# An antibody Fv against the self-protective colicin-like immunity protein

The target is the self-protective colicin-like immunity protein from Actinomycetes.

Target sequence: MVKLEPFLVLASAVAEGRISAAEFSVVCLPLYKNYPGPFPSHEQYEVATELFYVANDHYAGASDAPAGTLSDEQVRAAAAEIAERMRSLLQ

Starting Fv, numbered sequentially along each chain: VH: QVQLQESGPGLVKPSETLSVTCTVSGGSVSGQFIELGWIRQPPGKGLEWIGSIQNGGYTKYNPSLKSRVTISVDTSKNQFSLKLSSVTAADTAVYYCARAELVDEIRNGRKESRIDFHWGQGTLVTVSS VL: DIQMTQSPSTLSASVGDSVTITCRASQSVINKLAWYQQKPGKAPKLLIYKAAVLESGVPSRFSGSGSGTEFTLTISSLQPDDFATYYCQQYRFSEWTFGQGTKLEIK

Backbone model:
Amino acid sequence: MVKLEPFLVLASAVAEGRISAAEFSVVCLPLYKNYPGPFPSHEQYEVATELFYVANDHYAGASDAPAGTLSDEQVRAAAAEIAERMRSLLQ
Amino acid sequence: QVQLQESGPGLVKPSETLSVTCTVSGGSVSGQFIELGWIRQPPGKGLEWIGSIQNGGYTKYNPSLKSRVTISVDTSKNQFSLKLSSVTAADTAVYYCARAELVDEIRNGRKESRIDFHWGQGTLVTVSS
Amino acid sequence: DIQMTQSPSTLSASVGDSVTITCRASQSVINKLAWYQQKPGKAPKLLIYKAAVLESGVPSRFSGSGSGTEFTLTISSLQPDDFATYYCQQYRFSEWTFGQGTKLEIK
Repeated sequence: MVKLEPFLVLASAVAEGRISAAEFSVVCLPLYKNYPGPFPSHEQYEVATELFYVANDHYAGASDAPAGTLSDEQVRAAAAEIAERMRSLLQ
Repeated sequence: QVQLQESGPGLVKPSETLSVTCTVSGGSVSGQFIELGWIRQPPGKGLEWIGSIQNGGYTKYNPSLKSRVTISVDTSKNQFSLKLSSVTAADTAVYYCARAELVDEIRNGRKESRIDFHWGQGTLVTVSS
Repeated sequence: DIQMTQSPSTLSASVGDSVTITCRASQSVINKLAWYQQKPGKAPKLLIYKAAVLESGVPSRFSGSGSGTEFTLTISSLQPDDFATYYCQQYRFSEWTFGQGTKLEIK
């Protein structure tokens, strides 16, 4: 059973600017895709999946972003909110 | 290609239990990234989410229906089911099953993942004496 | 609980018109917003996901925009086939919450 804490570490790091949105995406995508078992709860599944889609939808370019993509700023804002929810679930 | 087909009773008497089964072909009812759900639509009205179940048996139900709803999975038949107890005429609706799956795709030369939703065609269940 | 509110509830328009339908979420759904088209007696058909990405096979006269709590579906150059009911749906959260629908009628 995979723990939520690695995802919280990534979300916090990108939200606080310790890693770039691009670095966050490169790490988060395979971490989620290689999840070796079921999530411990539906709530943990939901919040981990949200973070995955934030990472998946990131676009690093300065302009001409494709439809359905998130900028660096949008990634950081979403990750901050998601990290707060993850901390609440781990209490 | 994933296909979903509902099978329901057509007519259910008030106070009884409504039961609908969804058969999945071209895909599994179980897996780490699969979520199965039920939606209904009363005649002439909008869509209402009933509930969903993910791998491991974790369920979430619409609070307005929560006390009356059970969703279950039968992996041996590749089916999942809805039971709604103590029905009234207000439960008359078309019942849809749906399956969400995380899938990979290439878009704009880039590998991305999305949630792939498939719906059944719907089955009408009428609650009447 | 997240609520999805569409406006208008009914919209009358002519072939060739351009129309806009709005969807408001009671809390942010980021870009996790889908639009569906439904005709009588049929299951809903996915048109748009991630607020703005067209599903395969959907004509380019359909477009979506928005993020956070406010979203729009625009249909330019309406065709006879476009007169139907449209639903928004959020999928950020596991409650697959739908808007109440917008019926697009021929004027």

All structures and effects on binding here are a prediction model's presumably reasonable guesses, not measurements.

## CDR-H3 and CDR-L3

VH N108H is predicted to be neutral. The asparagine, in CDR-H3, has no consistent contact with the target, whereas the histidine rests against P66 in a target loop. Next door, VH R107 gains a hydrogen bond to the backbone of target A67. These contacts bring no net advantage, so the parent sequence, meaning the best design so far, stays as it is.

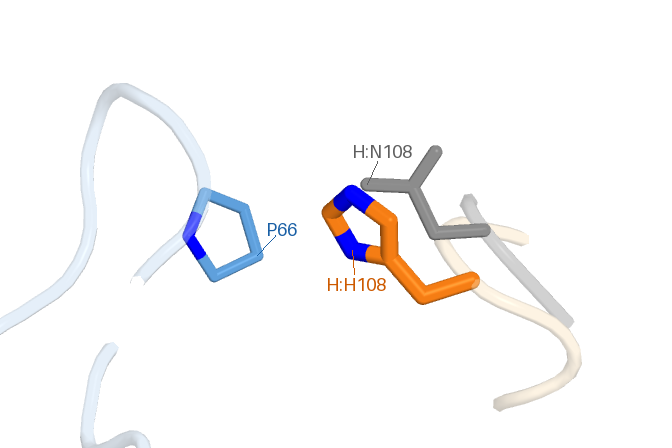
VH N108H beside target P66, with the old side chain in gray, the new one in orange and the target in blue. In every panel, a dashed line is a polar contact in that particular model; some don't hold up in repeat predictions, and the text doesn't count them.

Swapping VH R114Y leaves the modelled interface about as good as before. The arginine only grazes target Y53, and the tyrosine finds no lasting partner. A new aromatic ring probably offers little without a surface to lie against.

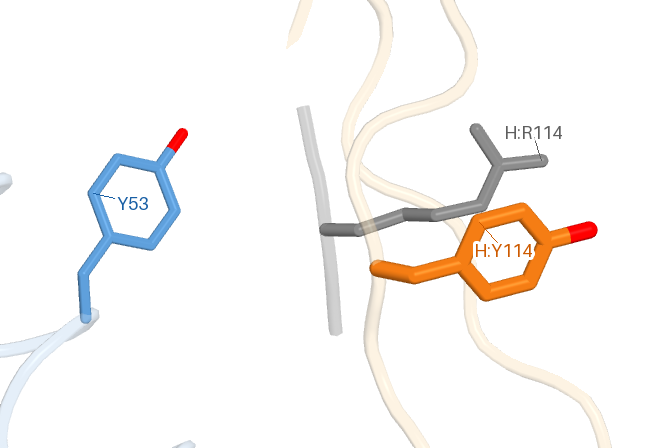
VH R114Y near target Y53.

For VH I115L, the prediction is neutral. Both side chains pack against target Y53, which suggests that this ring accepts an aliphatic neighbour with either branching pattern. Hydrogen bonds appear from VH R107 to the target A67 backbone and from VL S94 to target E46, without changing the outcome.

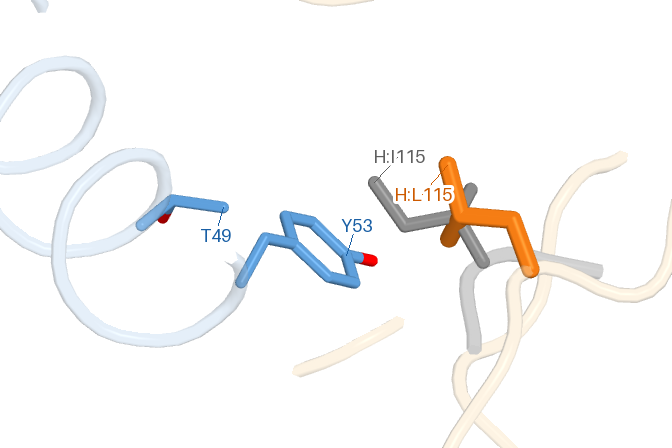
VH I115L with target T49 and Y53.

In CDR-L3, VL F93V is predicted neither to stabilize nor to destabilize the complex. Valine leans on target E46, as phenylalanine does, and VL S94 gains a hydrogen bond to that glutamate. The aromatic ring seems dispensable here.

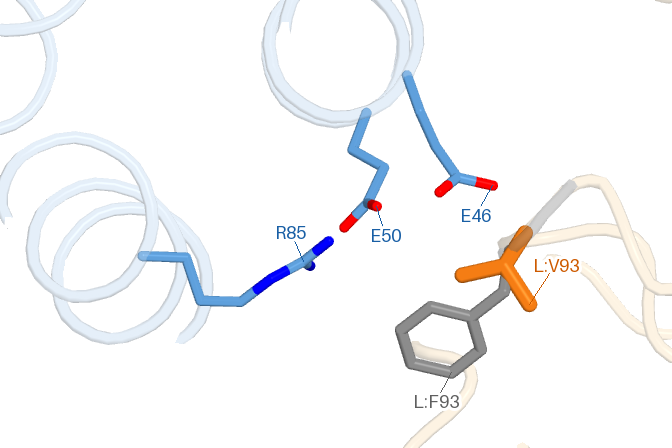
VL F93V with target E46, E50 and R85.

## CDR-H2 and CDR-H1

The variant VH K60S is predicted to be neutral. Serine keeps the contact that this CDR-H2 lysine makes with target H42, so neither length nor positive charge appears necessary in this parent sequence.

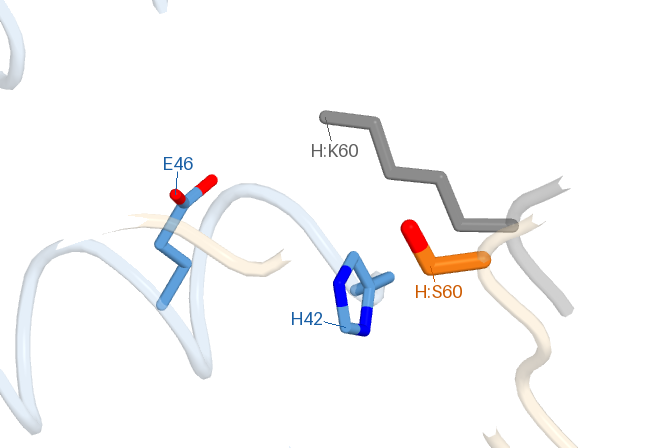
VH K60S near target H42 and E46.

With VH F33T, in CDR-H1, the modelled interface deteriorates. Phenylalanine lies against target Y32 and K33, where its broad face can cover both a ring and the hydrocarbon part of a lysine. Threonine hardly reaches target Y32. Although VH Q32 gains a hydrogen bond to the backbone of that tyrosine, this apparently cannot replace the lost packing.

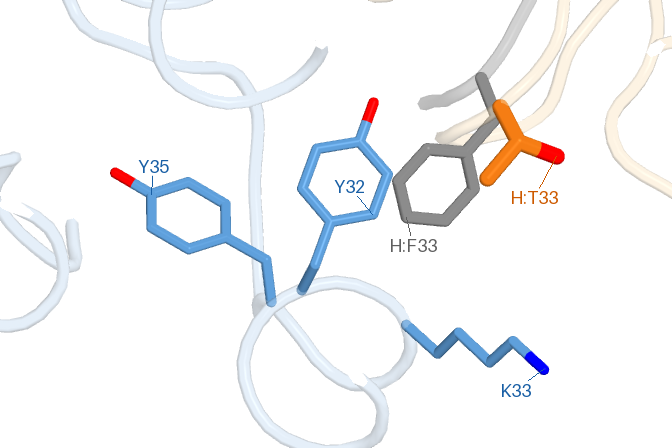
VH F33T with target Y32, K33 and Y35.

VH Q54N makes little predicted difference. Shortening this CDR-H2 amide by a methylene reduces its packing against target H42 and Y45 to a light touch. That packing presumably contributes less than the ring of VH F33 does.

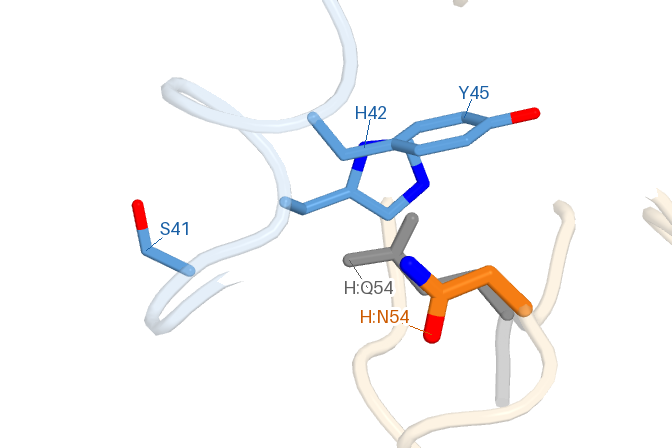
VH Q54N with target S41, H42 and Y45.

## CDR-L2, CDR-H3 and CDR-L1

VL V53I is predicted to be deleterious. The CDR-L2 valine sits against target A67, and isoleucine extends the contact to target G68, while VH R107 again bonds to the target A67 backbone. The added contacts do not explain the setback. One possibility is that this target loop leaves little room for extra bulk.

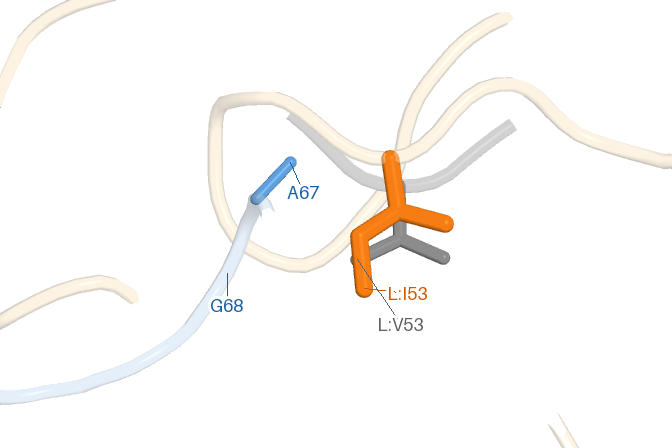
VL V53I beside target A67 and G68.

The modelled interface holds steady with VH S113A, in CDR-H3. Alanine preserves both the packing against target F52 and the hydrogen bond to target N56. That bond comes from the binder's backbone, which likely explains why the serine hydroxyl can go.

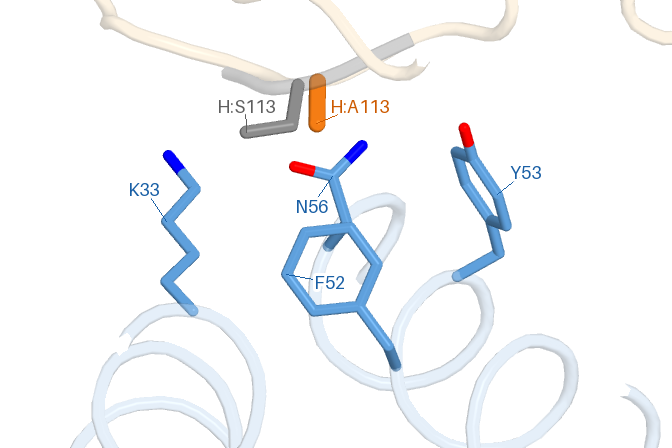
VH S113A with target K33, F52, Y53 and N56.

VH F117W is predicted to stabilize the complex, and this variant becomes the parent sequence. Neither ring makes a persistent contact with the target from this position at the base of CDR-H3. The hydrogen bond from VH R107 to the target A67 backbone appears, but it also turns up in neutral and deleterious variants, so the contacts leave the gain unexplained. The larger ring may support the loop or the pairing of VH with VL.

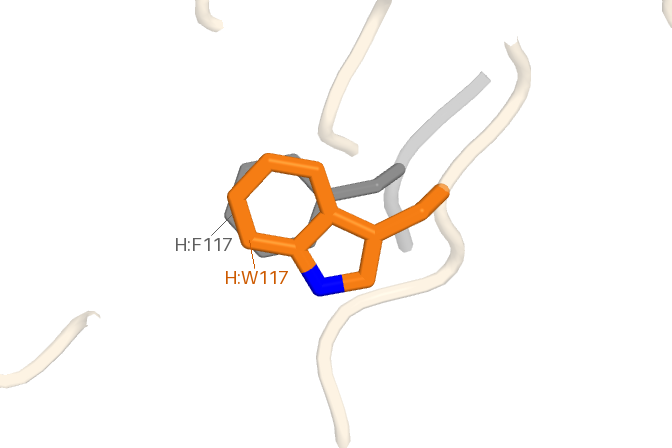
VH F117W, with no target residue close enough to be drawn.

In CDR-L1, VL K32Q is predicted to be beneficial and is carried forward. Glutamine keeps the lysine's packing against target Y53 and replaces its salt bridge to target D57 with a hydrogen bond. Elsewhere, VL E95 comes near the like-charged target E46. Since VL K50 already pairs with target D57, a neutral donor may satisfy the aspartate without crowding positive charges together or stripping water from another lysine.

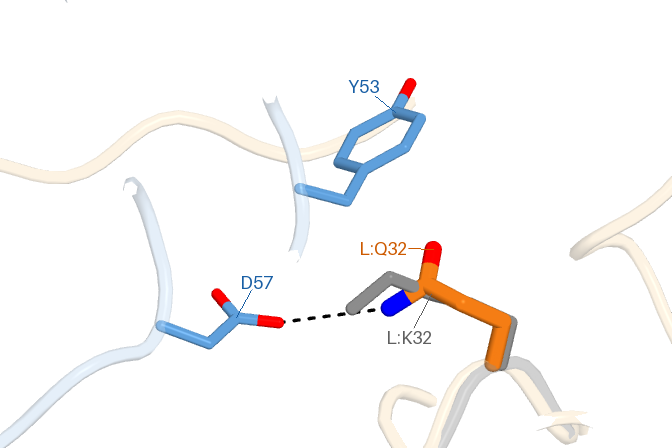
VL K32Q with target Y53 and D57.

## CDR-L3 and CDR-H2

VL F93S is predicted to be neutral relative to the updated parent sequence. Phenylalanine now packs against target E46 and E50, while serine merely brushes E46, and VL E95 is no longer close to that glutamate. Together with the valine variant, this suggests that the position tolerates smaller side chains, whether polar or hydrophobic.

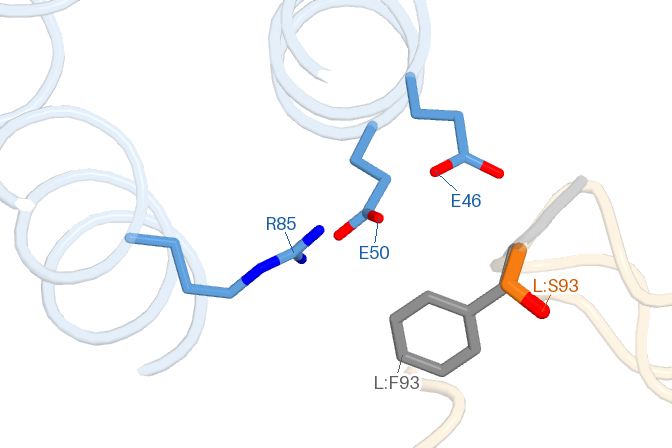
VL F93S with target E46, E50 and R85.

With VH G56W, the modelled interface improves, and the swap joins the parent sequence. Glycine scarcely meets target P38, but tryptophan spreads across target G37, P38 and Y45. Proline and tyrosine rings, and the exposed backbone of a glycine, are natural partners for a flat indole, so this new packing is a plausible source of the gain.

The surroundings adjust too. VH Q54 gains a hydrogen bond to target H42, while VH Y58 shifts its hydrogen bond from the backbone of target P40 to that of F39 and settles against target Y45. VL S94 loses its backbone hydrogen bond to target E46, and VL E95 no longer sits near that like charge. These shifts may also contribute to the outcome.

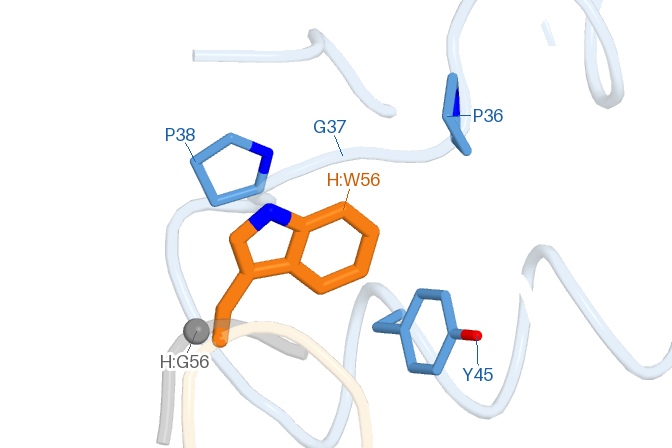
VH G56W with target P36, G37, P38 and Y45.

VL R92Q is predicted to destabilize the complex. The arginine forms salt bridges with target E50 and E81, despite lying near the positive target R85. Glutamine retains only the packing against target E50, and VH L102 also loses its contact with target Y53. Attraction to the glutamates seems to outweigh the nearby repulsion. Unlike the glutamine at VL position 32, this one makes no replacement hydrogen bond.

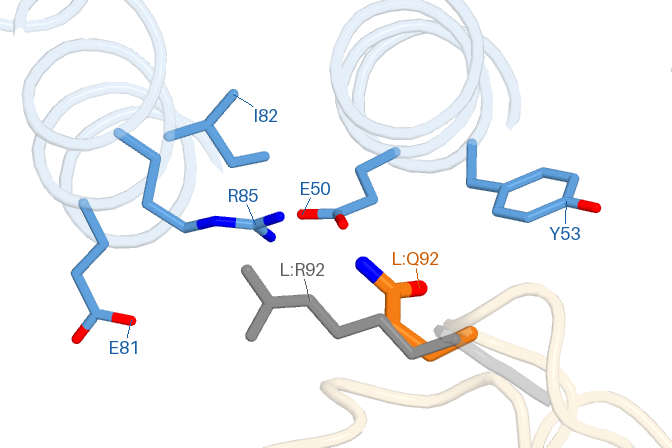
VL R92Q with target E50, Y53, E81, I82 and R85.

## Around target D57 and A67

The predicted effect of VH E112Q is neutral. This CDR-H3 glutamate sits near the negative target D57, and glutamine removes that pairing while adding a hydrogen bond to the backbone of target N56. The contacts look more favorable and do not explain the lack of gain, though water may already screen the repulsion.

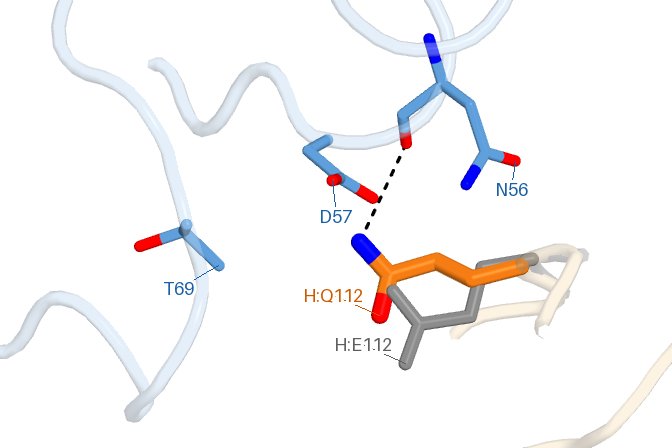
VH E112Q with target N56, D57 and T69.

The modelled interface deteriorates with VL A52F. Alanine fits against target A67, and phenylalanine reaches target G68 as well. This echoes VL V53I: at both neighbouring CDR-L2 positions, a larger side chain touches more of the loop yet fares worse, suggesting that the fit is already close.

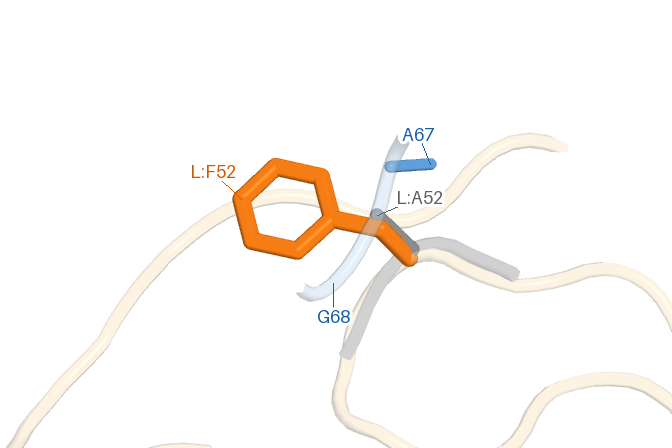
VL A52F beside target A67 and G68.

VL K50S is predicted to be deleterious. Lysine packs against target D57 and G68 and forms a salt bridge with the aspartate, whereas serine is almost out of reach of both. Packing is also lost between VH R110 and target Y59, and between VL V53 and target A67. With VL K32 already replaced, the swap removes the remaining salt bridge to target D57. Both charge and reach may matter, and this variant cannot separate them.

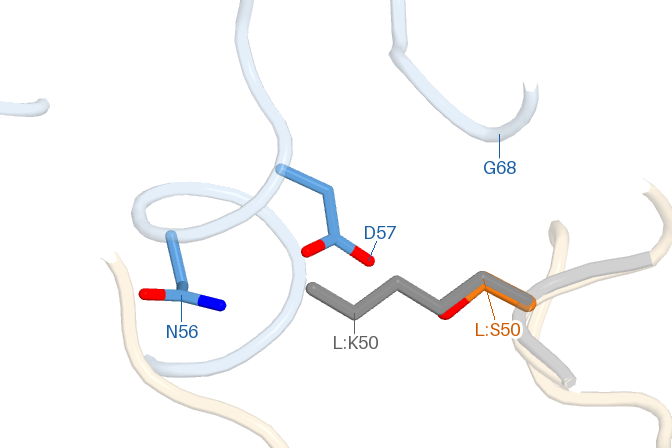
VL K50S with target N56, D57 and G68.

## Around target H42 and Y45

VH Y58F is predicted to leave the stability of the complex about the same. Removing the hydroxyl costs the hydrogen bond to the backbone of target F39, but the ring still lies against target S41, H42 and Y45, and VH W56 picks up contact with target F39. The hydrogen bond may be worth little, or the new packing may offset its loss. The parent sequence keeps its tyrosine.

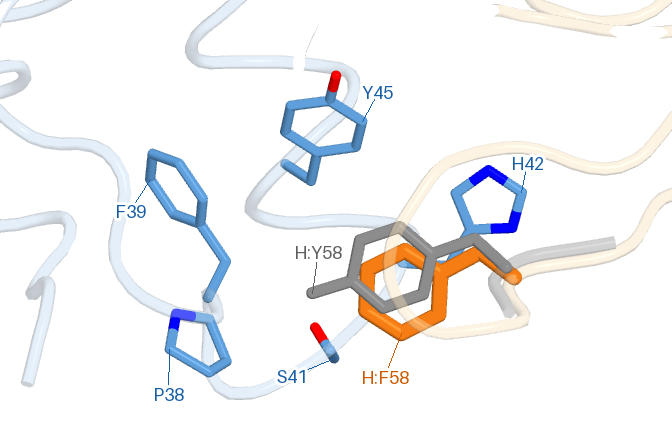
VH Y58F with target P38, F39, S41, H42 and Y45.

## The whole interface

The best design carries VH G56W/F117W and VL K32Q. It is predicted to be far better than the starting Fv, and its interface is modelled with confidence.

Final sequence: VH: QVQLQESGPGLVKPSETLSVTCTVSGGSVSGQFIELGWIRQPPGKGLEWIGSIQNWGYTKYNPSLKSRVTISVDTSKNQFSLKLSSVTAADTAVYYCARAELVDEIRNGRKESRIDWHWGQGTLVTVSS VL: DIQMTQSPSTLSASVGDSVTITCRASQSVINQLAWYQQKPGKAPKLLIYKAAVLESGVPSRFSGSGSGTEFTLTISSLQPDDFATYYCQQYRFSEWTFGQGTKLEIK

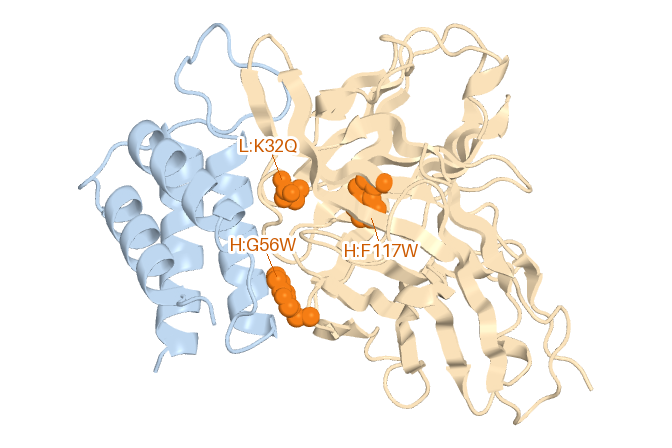
The final complex, with the target in pale blue, the binder in pale orange and the side chains changed by VH G56W/F117W and VL K32Q as orange spheres.

The predictions favor aromatic side chains along the target stretch from Y32 to Y45. VH F33 covers target Y32 and, in the final model, P36, while VH W56 covers target G37, P38 and Y45. Either tyrosine or phenylalanine serves at VH position 58. Further along, VH L102 and I115 provide aliphatic packing against target Y53, with leucine equally acceptable at VH position 115. Away from direct contact, tryptophan is preferred to phenylalanine at VH position 117.

At the target's acidic residues, the predictions favor selectively placed positive charge: VL R92 for target E50 and E81, and VL K50 for target D57, with the neutral amide of VL Q32 alongside. VL F93 and VH Q54, K60, N108, E112, S113 and R114 tolerate the swaps tried, at least in the parent sequences where they are tested.

For predicted binding, the changes to avoid are shrinking the ring at VH F33, trading VL R92 or K50 for a shorter neutral side chain, and adding bulk at VL A52 or V53, where the target loop at A67 and G68 appears to prefer small neighbours.